# Substitutions in an antibody Fv against acylphosphatase

The target was acylphosphatase from Lactobacillaceae: MITNEIIVHGLVQGVGFRFMTKLVADQLHVFGTVENLANGDVRIVAQADSETMTHFLTKIKASPSPSGHVETMQVRELTDVQPLHSFRVTG

The starting Fv, with its heavy chain (HC) and light chain (LC) each numbered sequentially, was: VH: EVKLEESGGGLVQPGGSMKLSCVASGFDFSQYFINWVRQSPEKGLEWVAEIRTKGAKYGTHYAESVKGRFTISRDDSKSSVYLQMNNLRPEDTGIYYCTRYEDIILEYWGQGTLVTVSA VL: DIVLTQSPASLAVSLGQRATISCRASESVEYNGFNLLNWFQQKPGQPPKLLIYSSNYLESGVPARFSGSGSGTDFSLNIHPMEEDDIAMYFCQQQYNKPVTFGGGTKLEIK

Backbone model:
């Protein structure tokens, strides 16, 4: 199980990005959260095994929403994160 | 609680002008695209216009039937969106709803304001 | 523009029976394995209220007697068992591309 923080920059707010991220996460069995940031970016926390994480990141990079566009994506592993059991839109 | 409240509707003659307002509360207004959708018995529900956020450069989009006549704008400091309607036609008659666009869904709607364009 | 065609335009159903409303899109609304087709309920004098999103996901607070199905271009809203509170207009709506478009609506009544 890996936990990553993913900061997504691009056309990612107000385009259904967070909601479609939740749908993709539920489909792949990824746990975590997604929220809008004040600077126009989206922050995702994702927890999954290594293979699932690779598939998830691929889907996010290609934009989970047909109206969205990802310019950059910064991925950072988080440590000391307790196991999660759902994926939620938090903000 | 999320609330959207439209105002400014009424009776207007063809060729006239009217400005609708929508005041939002219960959420961080500056983070959401806002749309106008209208409803008439003849045409049903029709999307009219959209204004995006500052992060999306306040981009605006219009239905072809209103392009050049309607202007959408927003004031984030007042949590408000506006629709300036010029050169109104009878087919613009309807109830105008202010809607919050979240994800892929127009999930919150105001109560609507009636616009009647009639001689 | 994606045209949504609802049928029937009007439907009367006895209490406790099943109501089925159809929506056909002029082109596929599927993206990434999800169908971007929503269902709204509108009671007299009220704005539309979201019931079902992405074809078959139930919005929070919506009774389990509502369900959605379909994919690609063909979708259905199902209400079982029919209750008096369900008397309303029902609309499908797509958000696959812009402009977002709506079906013509179905009036649901008690027989």
């Amino acid at each position: 199980m890996i936990t990553n923080e993913i900061i997504v920059h691009g056309l990612v707010q107000g385009v259904g990005f967070r909601f479609m991220t939740k749908l993709v996460a539920d489909q792949l069995h990824v746990f975590g959260t997604v929220e809008n940031l004040a600077n126009g970016d989206v922050r995702i926390v994702a927890q999954a095994d290594s293979e699932t994480m690779t598939h998830f990141l691929t889907k996010i990079k290609a934009s989970p929403s047909p109206s969205g566009h990802v310019e950059t994506m910064q991925v950072r592993e988080l440590t000391d994160v307790q196991p999660l059991h759902s994926f939620r839109v938090t903000g | 609680e999320v609330k959207l409240e439209e105002s400014g509707g009424g009776l207007v003659q063809p060729g006239g002008s009217m400005k609708l307002s929508c005041v939002a509360s219960g959420f961080d207004f500056s983070q959401y695209f806002i749309n106008w959708v209208r409803q008439s018995p003849e045409k049903g529900l029709e999307w009219v216009a959209e204004i995006r956020t500052k992060g999306a450069k306040y981009g605006t989009h219009y239905a072809e039937s209103v392009k050049g006549r309607f202007t959408i704008s927003r004031d984030d400091s007042k949590s408000s969106v506006y629709l300036q309607m010029n050169n109104l036609r009878p087919e613009d008659t309807g109830i105008y709803y202010c809607t919050r666009y979240e994800d892929i869904i127009l999930e919150y709607w105001g109560q609507g304001t009636l616009v009647t364009v009639s001689a | 523009d994606i045209v949504l065609t609802q049928s029937p335009a009007s439907l009367a159903v006895s209490l406790g029976q099943r109501a089925t409303i159809s929506c056909r899109a002029s082109e596929s609304v599927e993206y990434n394995g999800f169908n971007l087709l929503n269902w709204f309920q509108q009671k007299p004098g009220q704005p539309p209220k979201l019931l079902i999103y992405s074809s078959n996901y139930l919005e929070s607070g919506v009774p389990a007697r509502f369900s959605g199905s379909g994919s690609g271009t063909d979708f259905s809203l199902n209400i079982h068992p029919m209750e008096e509170d369900d008397i309303a207009m029902y609309f499908c709506q797509q958000q696959y591309n812009k402009p977002v478009t709506f079906g013509g609506g179905t009036k649901l009544e008690i027989k």

All structures and binding outcomes here were computed predictions, not laboratory measurements.

Candidate 1. With HC D103Y and LC Y31W introduced, we saw far looser predicted binding than with the starting design, which remained the baseline. HC D103 in CDR-H3 had rested against target F19, while LC Y31 in CDR-L1 had hydrogen-bonded to the backbone of target S63 and lain along P64, S65 and P66. The larger side chains may have crowded these sites, but the variant could not be placed reliably.

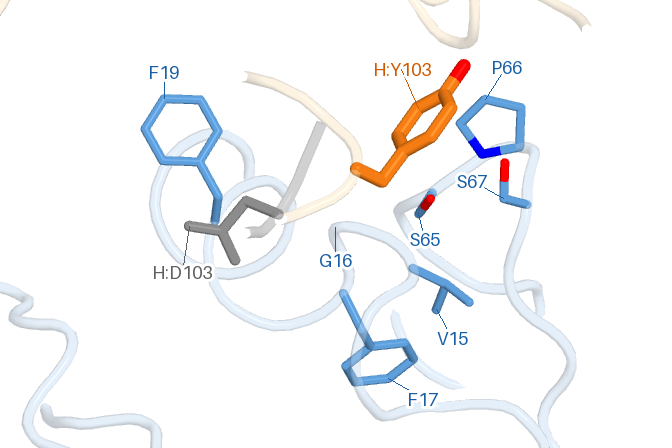
HC D103Y, overlaid on the earlier pose near target F19 and P66, with the old side chain gray, the new one orange and target residues blue. Only one of the repeated predictions is pictured each time, with dashes for its possible hydrogen bonds; the text goes by what most predictions agree on, which may be fewer bonds.

Candidate 2. The modelled interaction of the LC Y31Q and LC N32Q variant lost strength against the baseline, and the pair was dropped. LC N32 had only grazed target K59, S63 and P64. No dependable pose emerged, though losing the LC Y31 ring was a plausible cost, since aromatic rings stack well on prolines.

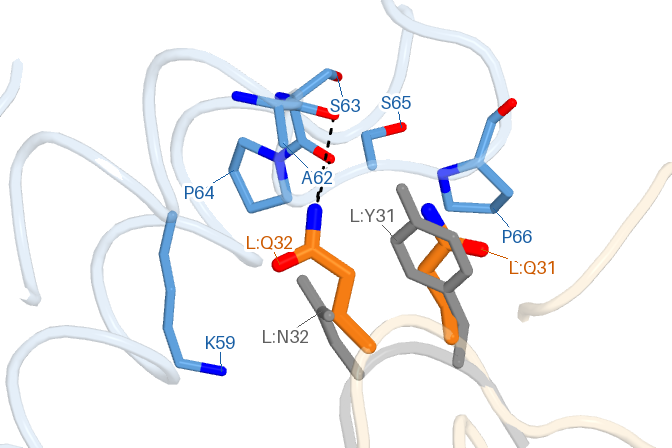
LC Y31Q and LC N32Q beside target K59 and A62 through P66.

Candidate 3. In the predictions, LC F34N with LC S54N appeared to be neutral, so the baseline stood. LC F34 had covered target M20, L23, V24 and Q27 on a helix; asparagine kept the M20 contact and hydrogen-bonded to Q27. LC N54 in CDR-L2, like the serine, only brushed that helix. Elsewhere, HC E102 gained a hydrogen bond to the target G14 backbone and HC I105 lost its packing against target F19. New polar contacts may have offset the lost hydrophobic ones.

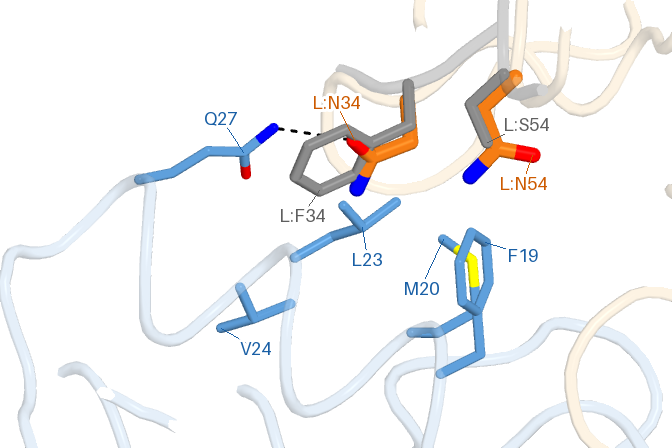
LC F34N and LC S54N with target F19, M20, L23, V24 and Q27.

Candidate 4. By the model's reckoning, the LC N32L and LC F34I variant was a weaker binder than the baseline and was set aside. It replaced a peripheral amide and the ring lying on the target helix with branched hydrocarbons. Its pose was too uncertain for contacts to explain the loss.

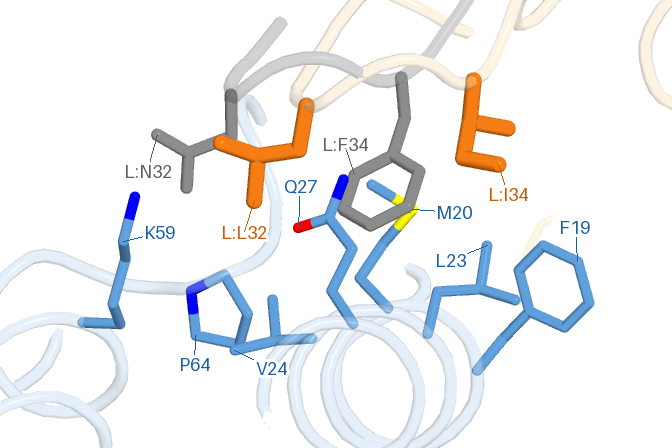
LC N32L and LC F34I near target M20, L23, Q27, K59 and P64.

Candidate 5. Introducing HC I104V and LC L36Y gave looser predicted binding, and neither was kept. HC I104 had leaned on target F19, and LC L36 on target M20 and P66. Valine may have been too short or tyrosine too bulky, but there was no trustworthy pose to check either idea.

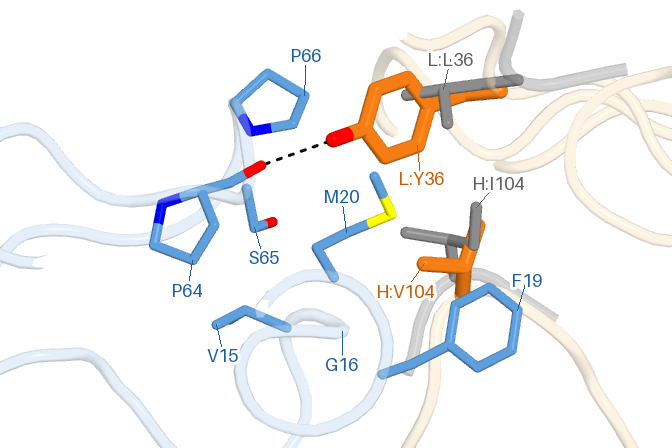
HC I104V and LC L36Y with target F19, M20 and P66.

Candidate 6. The computed interaction of the HC D103M and LC Y31V variant lost a great deal of strength, leaving the baseline unchanged. Methionine removed a charge beside target F19, and valine had neither a ring for the target prolines nor a hydroxyl for target S63. The new contacts could not be established.

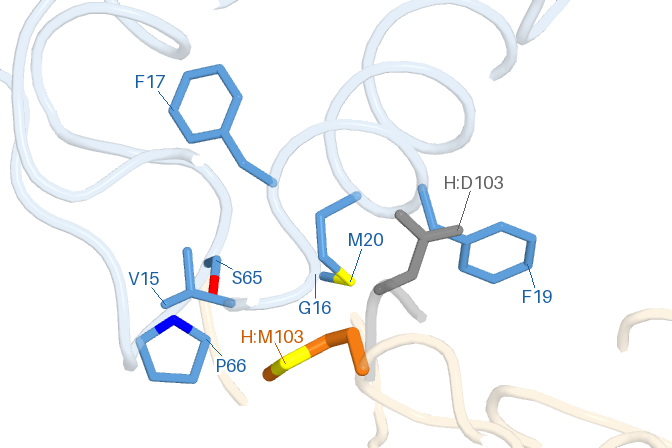
HC D103M near target V15, G16, F17 and F19.

Candidate 7. In the predictions, HC A56Y with LC Y96K appeared to boost binding, and this became the baseline. HC A56 in CDR-H2 had made no stable contact. Tyrosine hydrogen-bonded to the backbone of target G10, V12, Q13 and G40 and nestled against G10, L11, Q13 and G40. In CDR-L3, LC K96 packed against target P66, which the old tyrosine had only skimmed. LC N32 also gained a hydrogen bond to the target P64 backbone, while HC I105 lost contact with target F19. Reaching exposed backbone with a hydroxyl on a rigid ring plausibly helped, although neither substitution was tested alone.

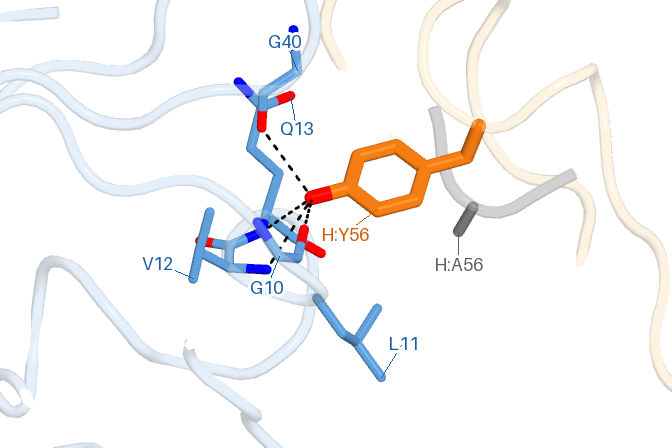
HC A56Y among target G10, L11, V12, Q13 and G40.

Candidate 8. The model judged the HC E102D and LC Y31H variant a weaker binder than the baseline, and it was discarded. HC D102 formed a salt bridge with target R18, which the glutamate had scarcely reached in this baseline. LC H31 hydrogen-bonded to the backbone of target S63 and P64 and still lay against S65 and P66, but no longer packed against P64. LC N32 traded its bond to target P64 for one to K59. These contacts did not clearly explain the decline.

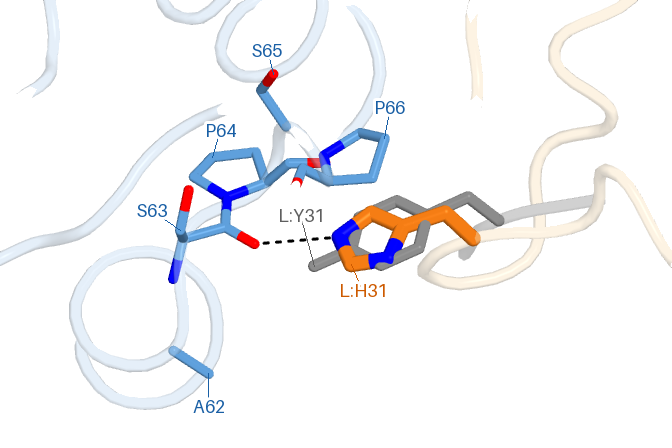
LC Y31H alongside target A62 through P66.

Candidate 9. When LC S54T and LC N97K were introduced, predicted binding tightened, and both were carried forward. LC S54 had lightly touched target F19 and L23, and threonine brushed only F19. LC position 97 in CDR-L3 had no lasting target contact before or after, so the contacts left this gain unexplained.

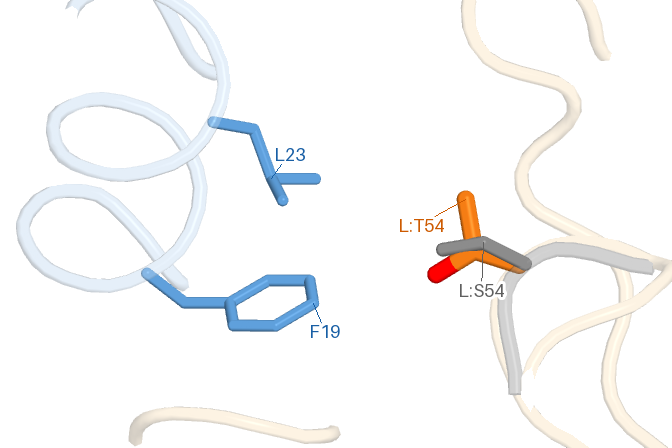
LC S54T near target F19 and L23.

Candidate 10. The modelled interaction of the HC G55A and HC I105L variant gained greatly in strength, making it the new baseline. HC G55 in CDR-H2 had hardly met target N39, whereas alanine settled against it. HC L105 in CDR-H3 just reached target V15 and G16, where isoleucine had held no steady contact. These were modest changes for so large a gain. Alanine may also have stiffened the loop carrying HC Y56, but the two substitutions' effects could not be separated.

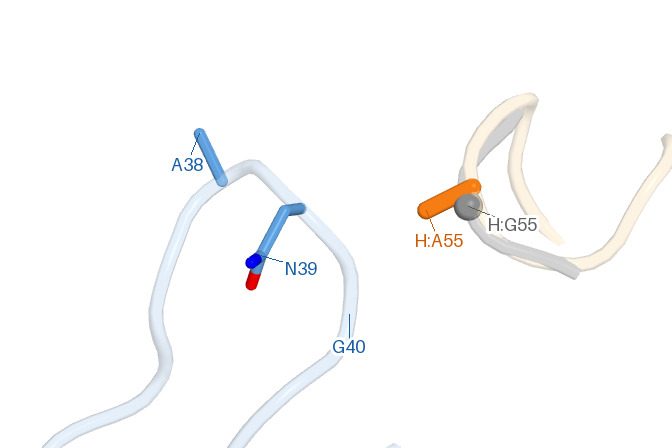
HC G55A beside target A38, N39 and G40.

Candidate 11. As computed, HC Y101I with HC I104K appeared to leave binding about the same, and the baseline was retained. HC position 101 still packed against target G14, and HC position 104 against target F19, suggesting that lysine's hydrocarbon stem could stand in for isoleucine. HC E102 lost hydrogen bonds to target G16 and N36 without an evident net cost.

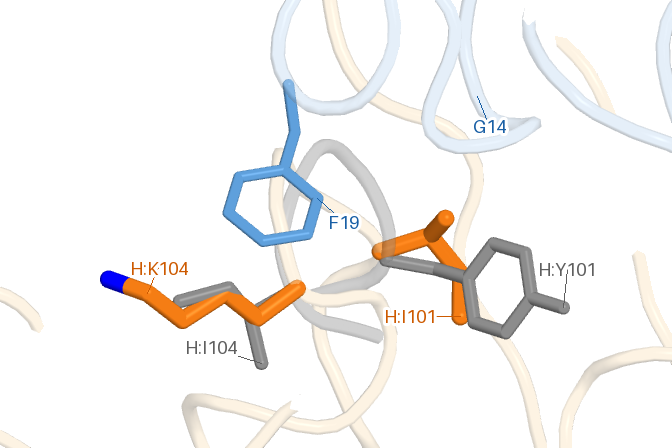
HC Y101I and HC I104K with target G14 and F19.

Candidate 12. By the model's reckoning, the HC D103N and LC N32S variant bound more weakly than the baseline, so it was not adopted. HC D103 by now formed a salt bridge with target R18; the similarly sized but neutral asparagine kept only the packing against F19. LC S32 gave up the faint contacts of its predecessor, and HC E102 lost its bond to target N36. The missing charge was a likely contributor.

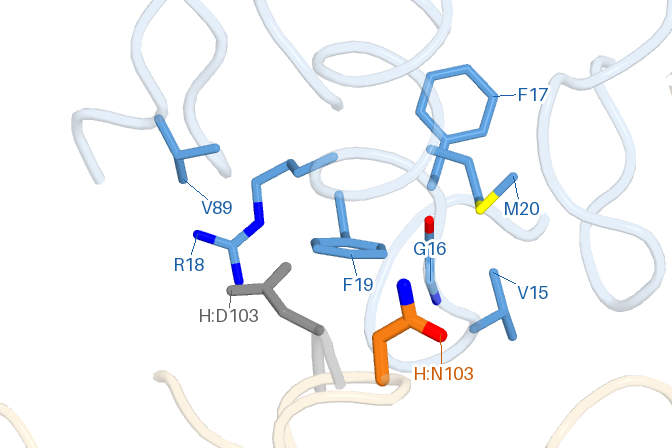
HC D103N near target G16, R18, F19 and V89.

Candidate 13. With HC Y56Q and LC Y31F in place, we saw much looser predicted binding, and the baseline held. HC Q56 retained only packing against target L11, losing the tyrosine's bonds to the target backbone. LC F31 still lay along target P64 through P66 but had no hydroxyl for S63. Contacts also vanished between HC R52 and target L11, HC A55 and target N39, and HC E102 and target G14. One or both tyrosines may therefore have anchored the wider interface.

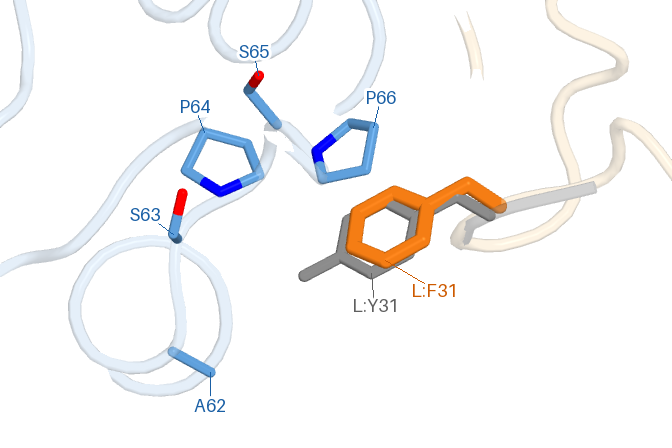
LC Y31F alongside target A62 through P66.

Candidate 14. The predicted interaction of the HC F33R and HC Y101L variant fell far below the baseline in strength, and the pair was dropped. HC F33 in CDR-H1 had covered target Q13 and G14, with HC Y101 also against G14. No reliable pose was found. Since candidate 11 had tolerated isoleucine at HC position 101, the charged arginine was the likelier, though unproven, cause.

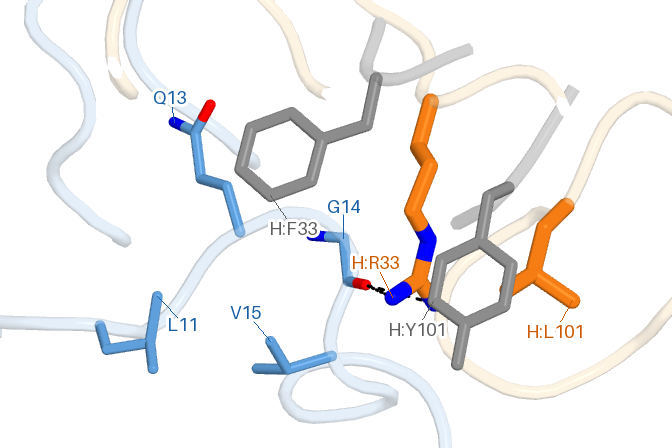
HC F33R and HC Y101L near target L11, Q13, G14 and V15.

Candidate 15. In the predictions, HC Y101T with LC Y31I appeared to compromise binding severely, and neither was kept. HC T101 merely grazed target G14, while LC I31 kept only target P66 of the tyrosine's partners. HC A55 lost its packing against target N39, and HC E102 its bonds to target G14 and G16. New packing of HC D103 against target R18 and LC Y57 against target L23 apparently could not compensate for the shorter side chains.

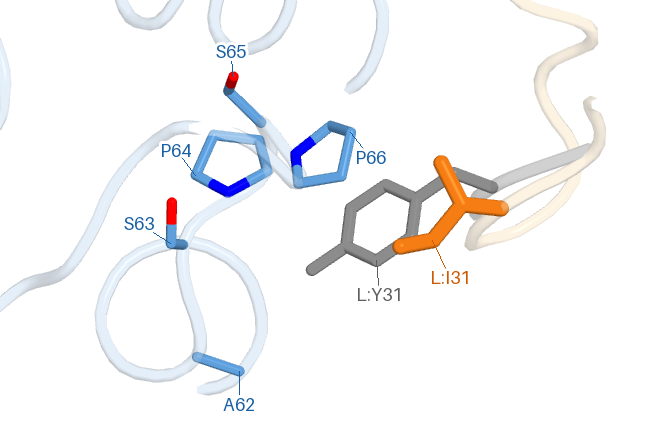
LC Y31I alongside target A62 through P66.

Candidate 16. The model rated the HC E102W and LC Y31W variant a far weaker binder, so the baseline stayed. HC W102 made backbone hydrogen bonds with target V15 and G16 and packed against V15 and S67, but lacked glutamate's salt bridge to R18 and bonds to G14 and N36. LC W31, like the earlier histidine, bonded to the backbone of target S63 and P64 without packing against P64. HC L105 gained contact with target F19. The added bulk seemed a poor exchange for glutamate's polar network, though either tryptophan could have contributed.

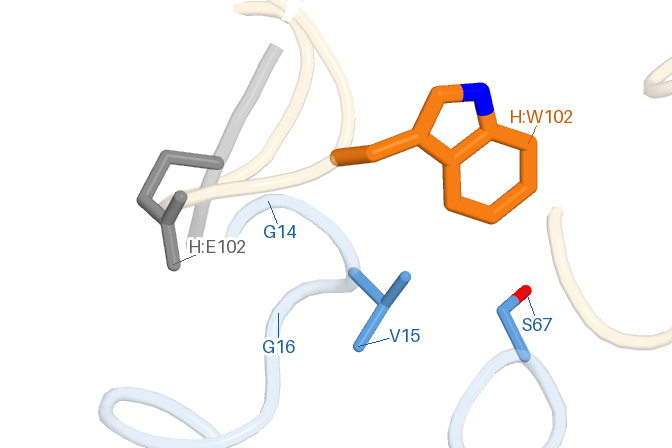
HC E102W near target G14, V15, G16 and S67, with the old binder overlaid on the new pose.

The best design was candidate 10, predicted to bind far better than the start and with a confidently modelled interface. It carried HC G55A, A56Y and I105L together with LC S54T, Y96K and N97K.

Its sequence was: VH: EVKLEESGGGLVQPGGSMKLSCVASGFDFSQYFINWVRQSPEKGLEWVAEIRTKAYKYGTHYAESVKGRFTISRDDSKSSVYLQMNNLRPEDTGIYYCTRYEDILLEYWGQGTLVTVSA VL: DIVLTQSPASLAVSLGQRATISCRASESVEYNGFNLLNWFQQKPGQPPKLLIYTSNYLESGVPARFSGSGSGTDFSLNIHPMEEDDIAMYFCQQQKKKPVTFGGGTKLEIK

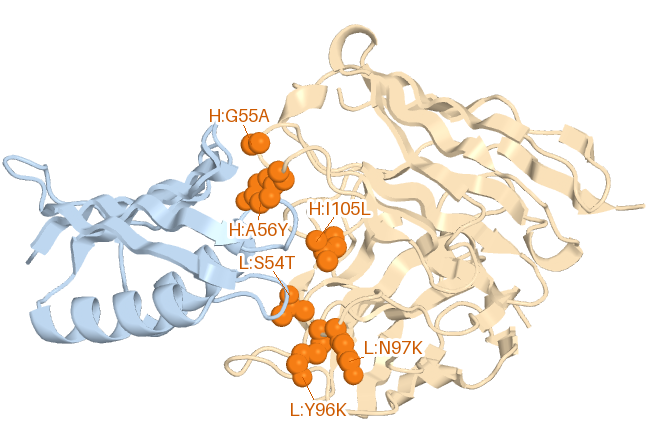
The whole final complex, with the target pale blue, the binder pale orange and side chains that differ from the start as orange spheres.

The predictions favored tyrosines where the target exposed its backbone: HC Y56 at target G10 through Q13 and G40, and LC Y31 at target S63 through P66. Every candidate replacing LC Y31 fared worse, although each carried a second substitution. They also favored acidic HC E102 and D103 beside target R18, aromatic HC F33 over target Q13 and G14, and small HC A55 against target N39, paired with HC L105.

Nonpolar packing completed the modelled interface, with HC I104 and LC Y53 on target F19, LC F34 and L36 on target M20, and LC K96 on target P66. HC positions 101 and 104 and LC position 34 tolerated some replacements. The predictions disfavored candidates that removed the anchoring tyrosines, neutralized the acids, or put arginine at HC position 33, and extra contacts alone did not ensure tighter predicted binding.